# Side-chain swaps in a nanobody against an archaeal SCP2 domain-containing protein

Target, an SCP2 domain-containing protein from Archaea: MKEATKMGEMGLKEIFEGMVKGFDAEEAKGWKTVIQYDITGEGGGKFYIEVKDQKCSLGEGVVENPKLTITISTEDWFAIVEGRLEGQEAFMTGKMKAEGDMNDLFRMASTFRTKGE

Starting nanobody (numbered sequentially, not by an antibody scheme): QVQLVESGGGLVQAGGSLRLSCAASGRTISDYGNGWFRQAPGKEREFVAAIQGEDGSIYYADSVKGRFTISRDNAKNTVYLQMNSLKPEDTAVYYCAAYRRSSRGSGRSFSLYWGQGTQVTVSS

Co-folded model of the target and the binder:
């Protein structure tokens, strides 16, 4: 009944900050994009990531004209960032929905190392 | 457990058509999300098309929309990629991918399977 909730100990912003720490600047050569995240359900919210000049920045809220919009539940997003769920697995099983440039979705996997330490 | 075998590649003139097949052995293909990717020499592997496992949503890369169609035939345990109006820039090795969702509630296991690839060459 009472499971300690790892998600309850970390806010969504902290989870995104953790993902950004996994940014691999070498893999981002020549890559320019803005990715909107719509994290649904309890503890969710909207964030975006901008990649330009081998740098990555996090923003809160909604950005205009993102190249890719990702929709996923809070639980599944936490699992991806913590390395318990592969991003490709989430997409292939339908846990993650995407709209926009699908190649950015798969570039994200190589550029943001999401495996558990 | 699951083996994926691509077929249907070959040499074709621009404007032509090919139908790639990806046959799964062992387990029913309908339990998986399925996708096609391609890789041209000197380029990164890129997404082509996918059918998501649970709700069957279908996605295409912009470069192939309107020309390519992904489908599944559960009776034959096979995923297809119908490629019409082929262009020289479609030349690549095409890879089938399949994912088996874990039946466990924790989401701790998953299996992503790739085929060996099939060459598609589009001559002008």
């Amino acid at each position: 009944m009472k499971e300690a909730t790892k998600m309850g100990e970390m806010g969504l912003k902290e989870i995104f900050e953790g993902m950004v720490k996994g940014f691999d600047a070498e893999e981002a050569k020549g890559w320019k994009t803005v990715i909107q995240y719509d994290i649904t359900g309890e503890g969710g919210g909207k964030f975006y990531i901008e990649v330009k000049d081998q740098k990555c920045s996090l923003g809160e809220g909604v950005v205009e004209n993102p190249k890719l919009t990702i929709t996923i539940s809070t639980e599944d997003w936490f699992a991806i960032v913590e390395g318990r769920l592969e991003g490709q697995e989430a997409f292939m099983t339908g846990k993650m929905k995407a709209e926009g440039d699908m190649n950015d979705l798969f570039r994200m996997a190589s550029t943001f190392r999401t495996k558990g330490e | 457990q699951v083996q994926l075998v691509e077929s249907g590649g070959g040499l074709v003139q621009a404007g032509g058509s090919l139908r790639l097949s990806c046959a799964a052995s062992g387990r029913t293909i309908s339990d998986y999300g399925n996708g096609w990717f391609r890789q041209a020499p000197g380029k990164e592997r890129e997404f082509v098309a996918a059918i998501q496992g649970e709700d069957g949503s279908i996605y295409y890369a912009d470069s192939v929309k309107g020309r390519f169609t992904i489908s599944r035939d559960n009776a034959k345990n096979t995923v297809y990629l119908q490629m019409n109006s082929l262009k020289p820039e479609d030349t690549a090795v095409y890879y089938c991918a399949a994912y088996r969702r874990s039946s466990r509630g924790s989401g701790r296991s998953f299996s992503l399977y790739w085929g060996q690839g099939t060459q598609v060459t589009v001559s002008s």

Every structure here, and every gain, loss or lack of change in binding, is computed rather than measured.

## Y59L

The first mutant replaces Y59 in the nanobody's CDR2 with leucine. Its parent, the starting design, has no reliable placement on the target, so the tyrosine's contacts are unknown. The modelled interaction gets weaker. The mutant's placement is also uncertain, but losing the ring or its hydroxyl may matter.

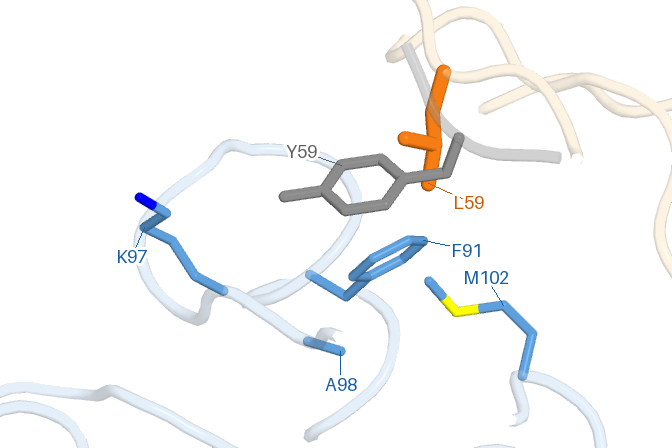
Y59L near target F91, K97, A98 and M102, with the old side chain gray, the new one orange and target residues blue. Dashes in these pictures mark polar contacts in a single prediction; only those that persist from model to model count as bonds in the text.

## Y59Q and Y99K

Glutamine replaces Y59 while lysine replaces Y99 in CDR3, removing two rings with no known partners. Predicted binding weakens. With no dependable pose, neither swap can be singled out.

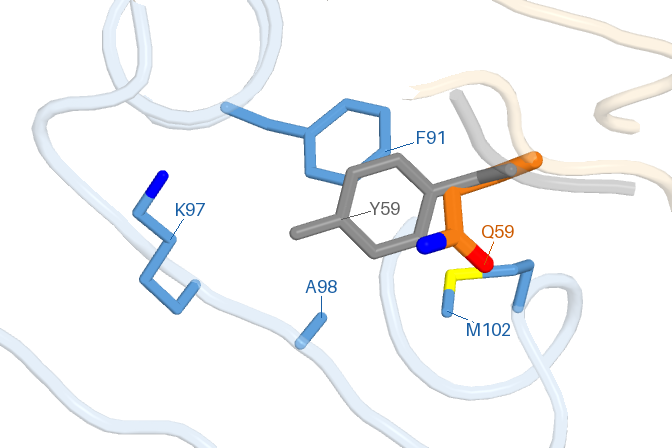
Y59Q beside target F91, K97, A98 and M102.

## Y59M and S109G

Here Y59 becomes a flexible methionine, and S109 in CDR3 becomes glycine. The result is a weaker modelled interaction. Hydrophobicity alone may not substitute for tyrosine, or glycine may loosen the loop; the pose is too uncertain to tell.

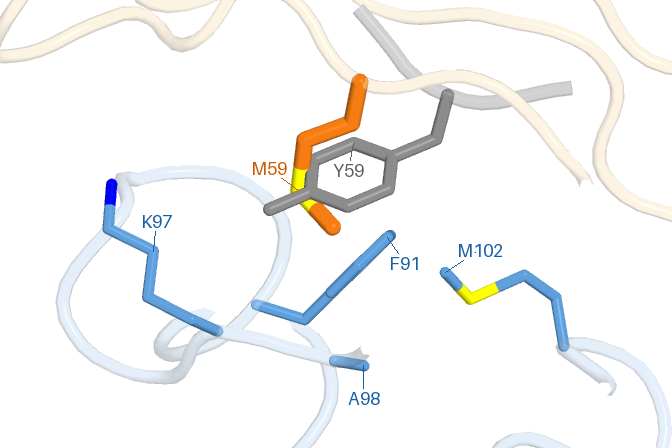
Y59M with target F91, K97, A98 and M102.

## Y59F

This swap keeps the ring of Y59 and removes only its hydroxyl. The modelled interaction weakens. That suggests the hydroxyl is useful, although neither complex is reliable enough to identify its partner.

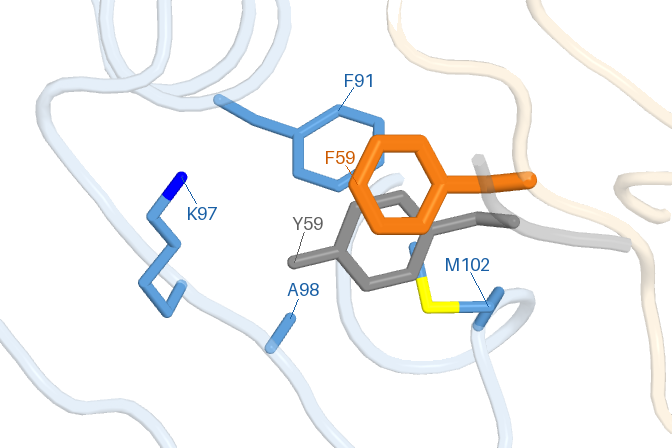
Y59F near target F91, K97, A98 and M102.

## E54V

In CDR2, acidic E54, whose contacts are unknown, gives way to nonpolar valine. Binding is predicted to be weaker. The negative charge may be worth keeping, but no trustworthy contacts confirm this.

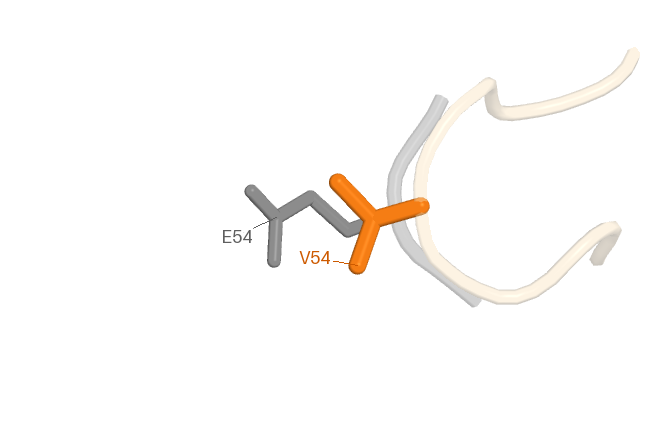
E54V, with the parent overlaid on the mutant's pose and no target residue close enough to draw.

## Y59W and R101S

Tryptophan enlarges the ring at position 59, while serine removes the positive charge of R101 in CDR3. Together they weaken the modelled interaction. Placement stays uncertain, and either added bulk or lost charge could be responsible.

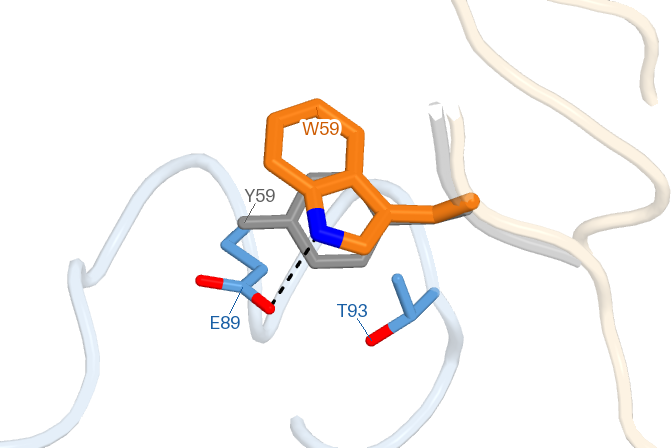
Y59W near target E89 and T93, with the parent overlaid on the mutant's pose.

## G53A

Alanine adds a methyl group to G53, a CDR2 residue with no established contacts. The modelled interaction is about unchanged, and the parent stays. A small side chain seems tolerated, though it does not settle the pose.

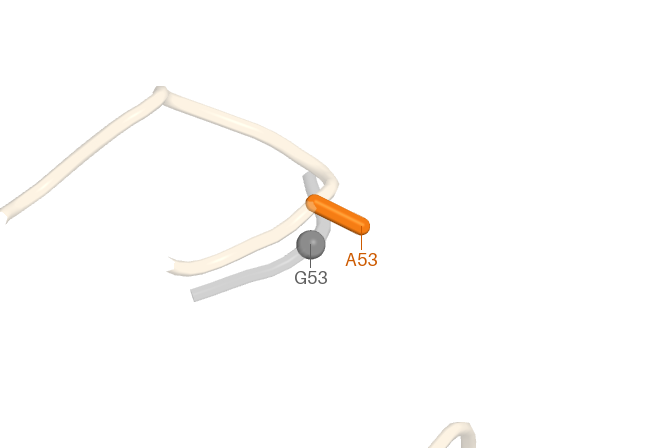
G53A, with the parent superimposed on the mutant's pose and no target residue within drawing range.

## Y59L and S109D

Leucine at position 59 now comes with an aspartate replacing S109 in CDR3. The computed interaction comes out weaker, still without a clear pose. Since Y59L alone also loses ground, the added acid apparently fails to compensate.

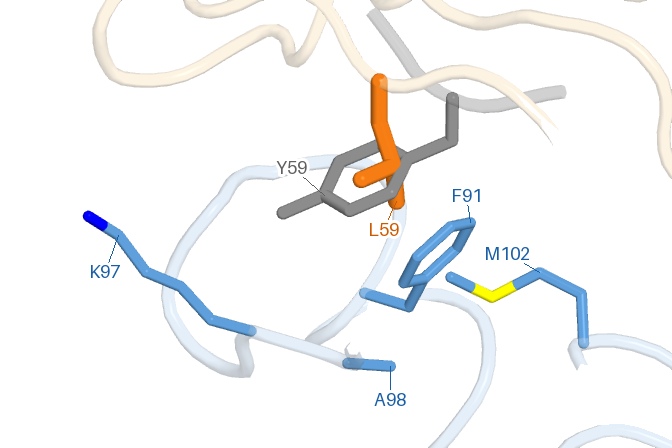
Y59L beside target F91, K97, A98 and M102.

## Y99F

This mutant removes the hydroxyl from Y99 in CDR3, whose partners in the parent are unknown. Predicted binding holds roughly steady, and the swap is not kept. The hydroxyl seems dispensable in this poorly placed design.

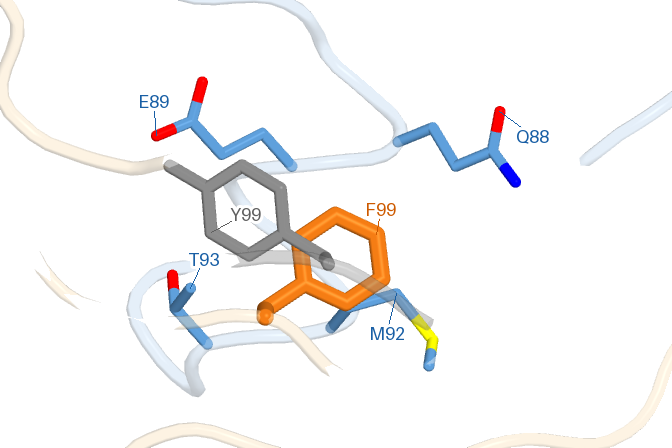
Y99F among target Q88, E89, M92 and T93.

## Y59W

Tryptophan now replaces Y59 on its own. The modelled interaction is weaker, and the pose remains unresolved. As leucine and phenylalanine also fall short, this position probably favors tyrosine's combination of size and hydroxyl.

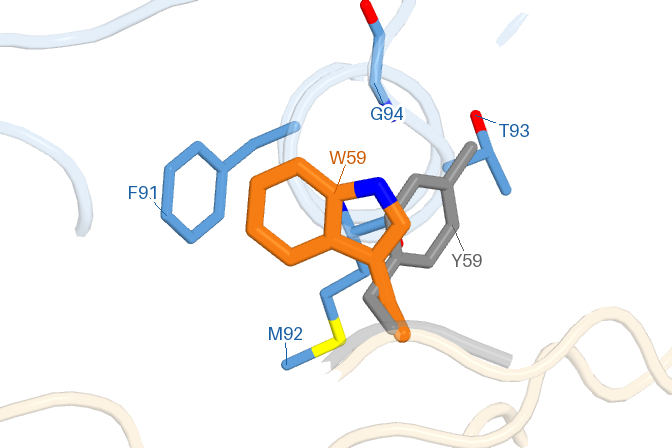
Y59W near target F91, M92, T93 and G94, with the parent overlaid on the mutant's pose.

## G33R

In CDR1, G33, which has no known contacts, becomes a long, positively charged arginine. Predicted affinity drops. Crowding or reduced backbone freedom is plausible, but there is no reliable structure to check.

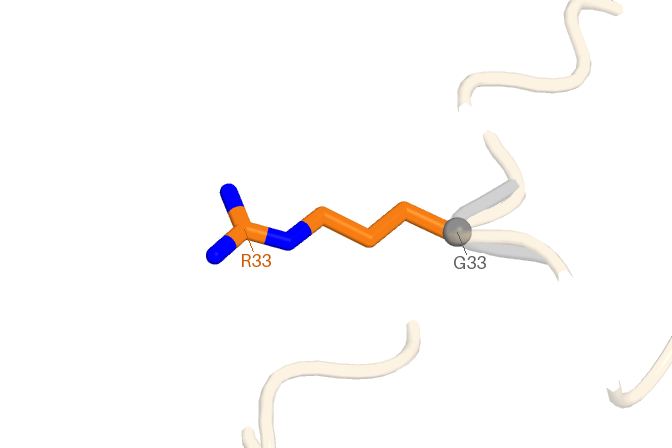
G33R, with the parent laid over the mutant's pose and no target residue near enough to show.

## E54D and L112E

One swap shortens the acid at CDR2 position 54, and the other replaces L112 in CDR3 with glutamate. Neither old residue has assignable contacts. The modelled interaction gets much stronger, and this mutant becomes the parent.

A defined pose emerges. Binder D54 forms a salt bridge with target K97, rests against G94 and shares a backbone-to-backbone hydrogen bond with T93. Binder E112 makes no consistent target contact. The shorter acid may position its charge well for the lysine, which valine could not do. However, E112 could act indirectly on CDR3, and neither swap is tested alone.

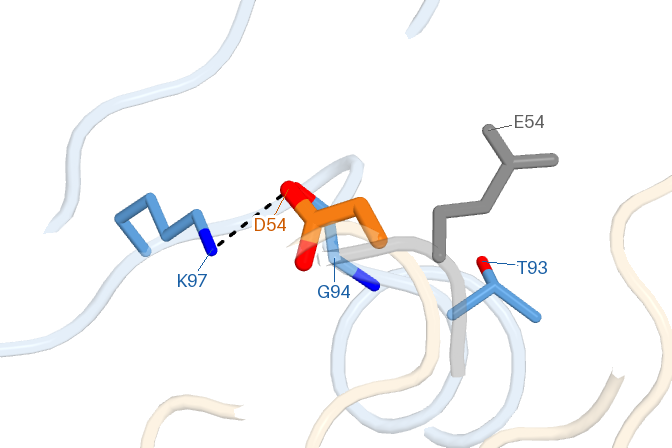
E54D with target T93, G94 and K97.

## F110K

Lysine replaces F110, a CDR3 residue that only grazes target E89. The modelled interaction strengthens, so the swap is carried forward.

K110 has no lasting contact with the target, but its neighbor S111 gains a hydrogen bond to target E89. Removing the ring may let the loop settle closer, and a positive charge may suit the nearby acid.

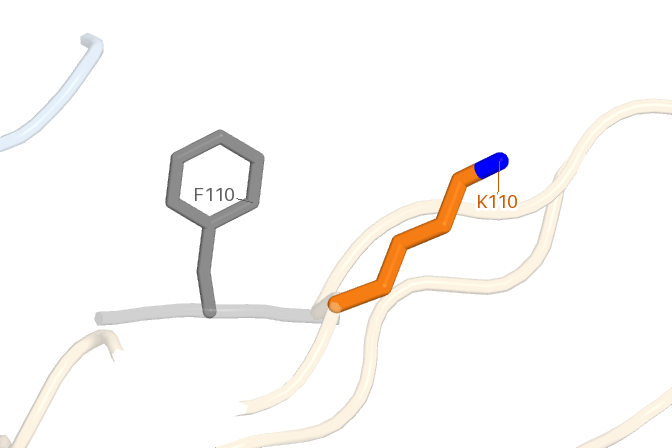
F110K, with the parent overlaid on the mutant's pose and no target residue close enough to draw.

## Q52V and R100N

Valine replaces Q52 in CDR2, and asparagine replaces R100 in CDR3. In the parent, Q52 hydrogen-bonds to target K97 and the backbone of F91 and M96, and lies against G94 and K97. R100 just brushes target E89 and T93. Predicted binding gets weaker, and the parent stays.

V52 sits against target M92 without those hydrogen bonds, while N100 only skims T93. Nearby, binder G53 loses its backbone bond to target M92, and binder D54 loses its salt bridge to K97 and its contact with G94. Losing glutamine's amide probably unsettles this stretch of CDR2, though R100N may contribute.

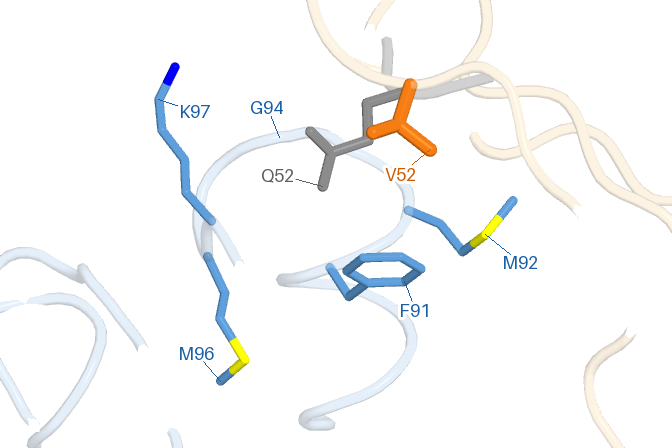
Q52V among target F91, M92, G94, M96 and K97.

## G35F and G53V

Two glycines gain side chains: phenylalanine at CDR1 position 35 and valine at CDR2 position 53. G35 lightly touches target M92, and G53 shares a backbone hydrogen bond with the same residue. The modelled interaction becomes far weaker, and both swaps are dropped.

The mutant no longer has a reliable pose. Phenylalanine may crowd target M92, or valine, which branches next to the backbone, may strain CDR2. The two effects cannot be separated.

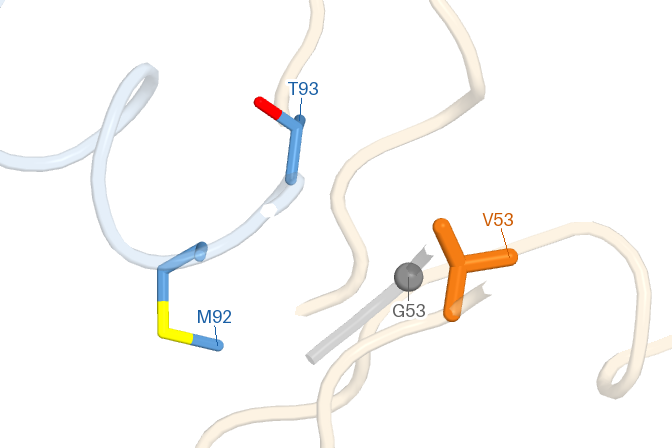
G53V near target M92 and T93, with the mutant overlaid on the parent's pose.

## G53L and G105S

Leucine replaces G53, whose backbone bonds to target M92, and serine replaces G105, a CDR3 residue without a stable target contact. This pair gives a stronger modelled interaction and is kept.

L53 preserves the backbone bond and adds packing against target T93, while S105 finds no steady partner. In CDR3, S102 gains a hydrogen bond to target E89, and S111 now packs against that glutamate. Binder R101 also comes close to target K95, a potentially repulsive pairing.

Leucine reaches farther than alanine and branches farther from the backbone than valine, which could explain the differing results at position 53. Those mutants differ elsewhere too, however, and S105 may help by reshaping CDR3.

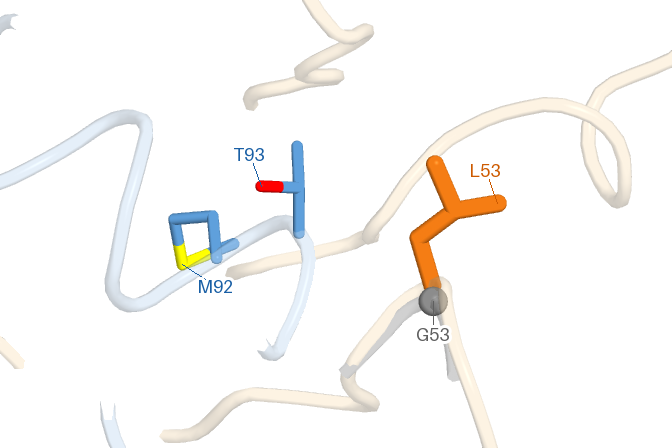
G53L beside target M92 and T93.

## G53L, E54D, G105S, F110K and L112E together

The best design carries these five swaps. Its predicted interaction is far stronger than the starting nanobody's, and its interface is modelled with confidence.

Final nanobody: QVQLVESGGGLVQAGGSLRLSCAASGRTISDYGNGWFRQAPGKEREFVAAIQLDDGSIYYADSVKGRFTISRDNAKNTVYLQMNSLKPEDTAVYYCAAYRRSSRSSGRSKSEYWGQGTQVTVSS

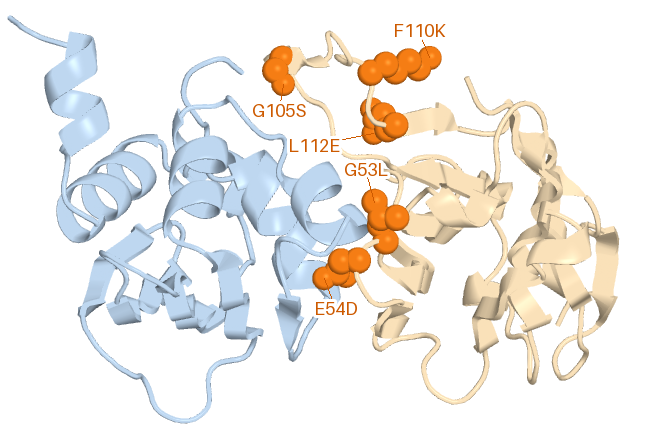
The final complex, with the target pale blue, the nanobody pale orange and the changed side chains as orange spheres.

## What this target wants from a binder

The predictions favor a CDR2 that grips the target's F91 to K97 stretch, where a helix runs through a loop into a strand. Binder position 52 suits an amide that can bond to exposed backbone. Leucine at 53 covers target T93, and aspartates at 54 and 55 pair with target K97.

Nonpolar and aromatic side chains supply much of the packing. Binder F47 meets target F91, M102 and F106, binder F37 meets Q88, and binder A50 meets M92. Binder Y59 lies against target F91, A98 and M102 and hydrogen-bonds to the A98 backbone, which may explain why every mutant replacing it fares worse. Binder Y99 covers target Q88, E89 and M92 and bonds to Q88, although removing its hydroxyl makes little difference in the starting design.

In CDR3, the models favor small hydrogen-bonding residues at 102 and 111, facing target E89. Binder R101 bonds to the target's T93 backbone despite the nearby positive charge of K95. The polar residues kept at 105, 110 and 112 make no steady contact, so any benefit is probably indirect.

The predictions argue against replacing binder Y59, putting valine at 54 or putting arginine at 33. With less certainty, because the swaps come in pairs, they also discourage losing the amide at 52, adding a bulky ring at 35 and placing valine at 53.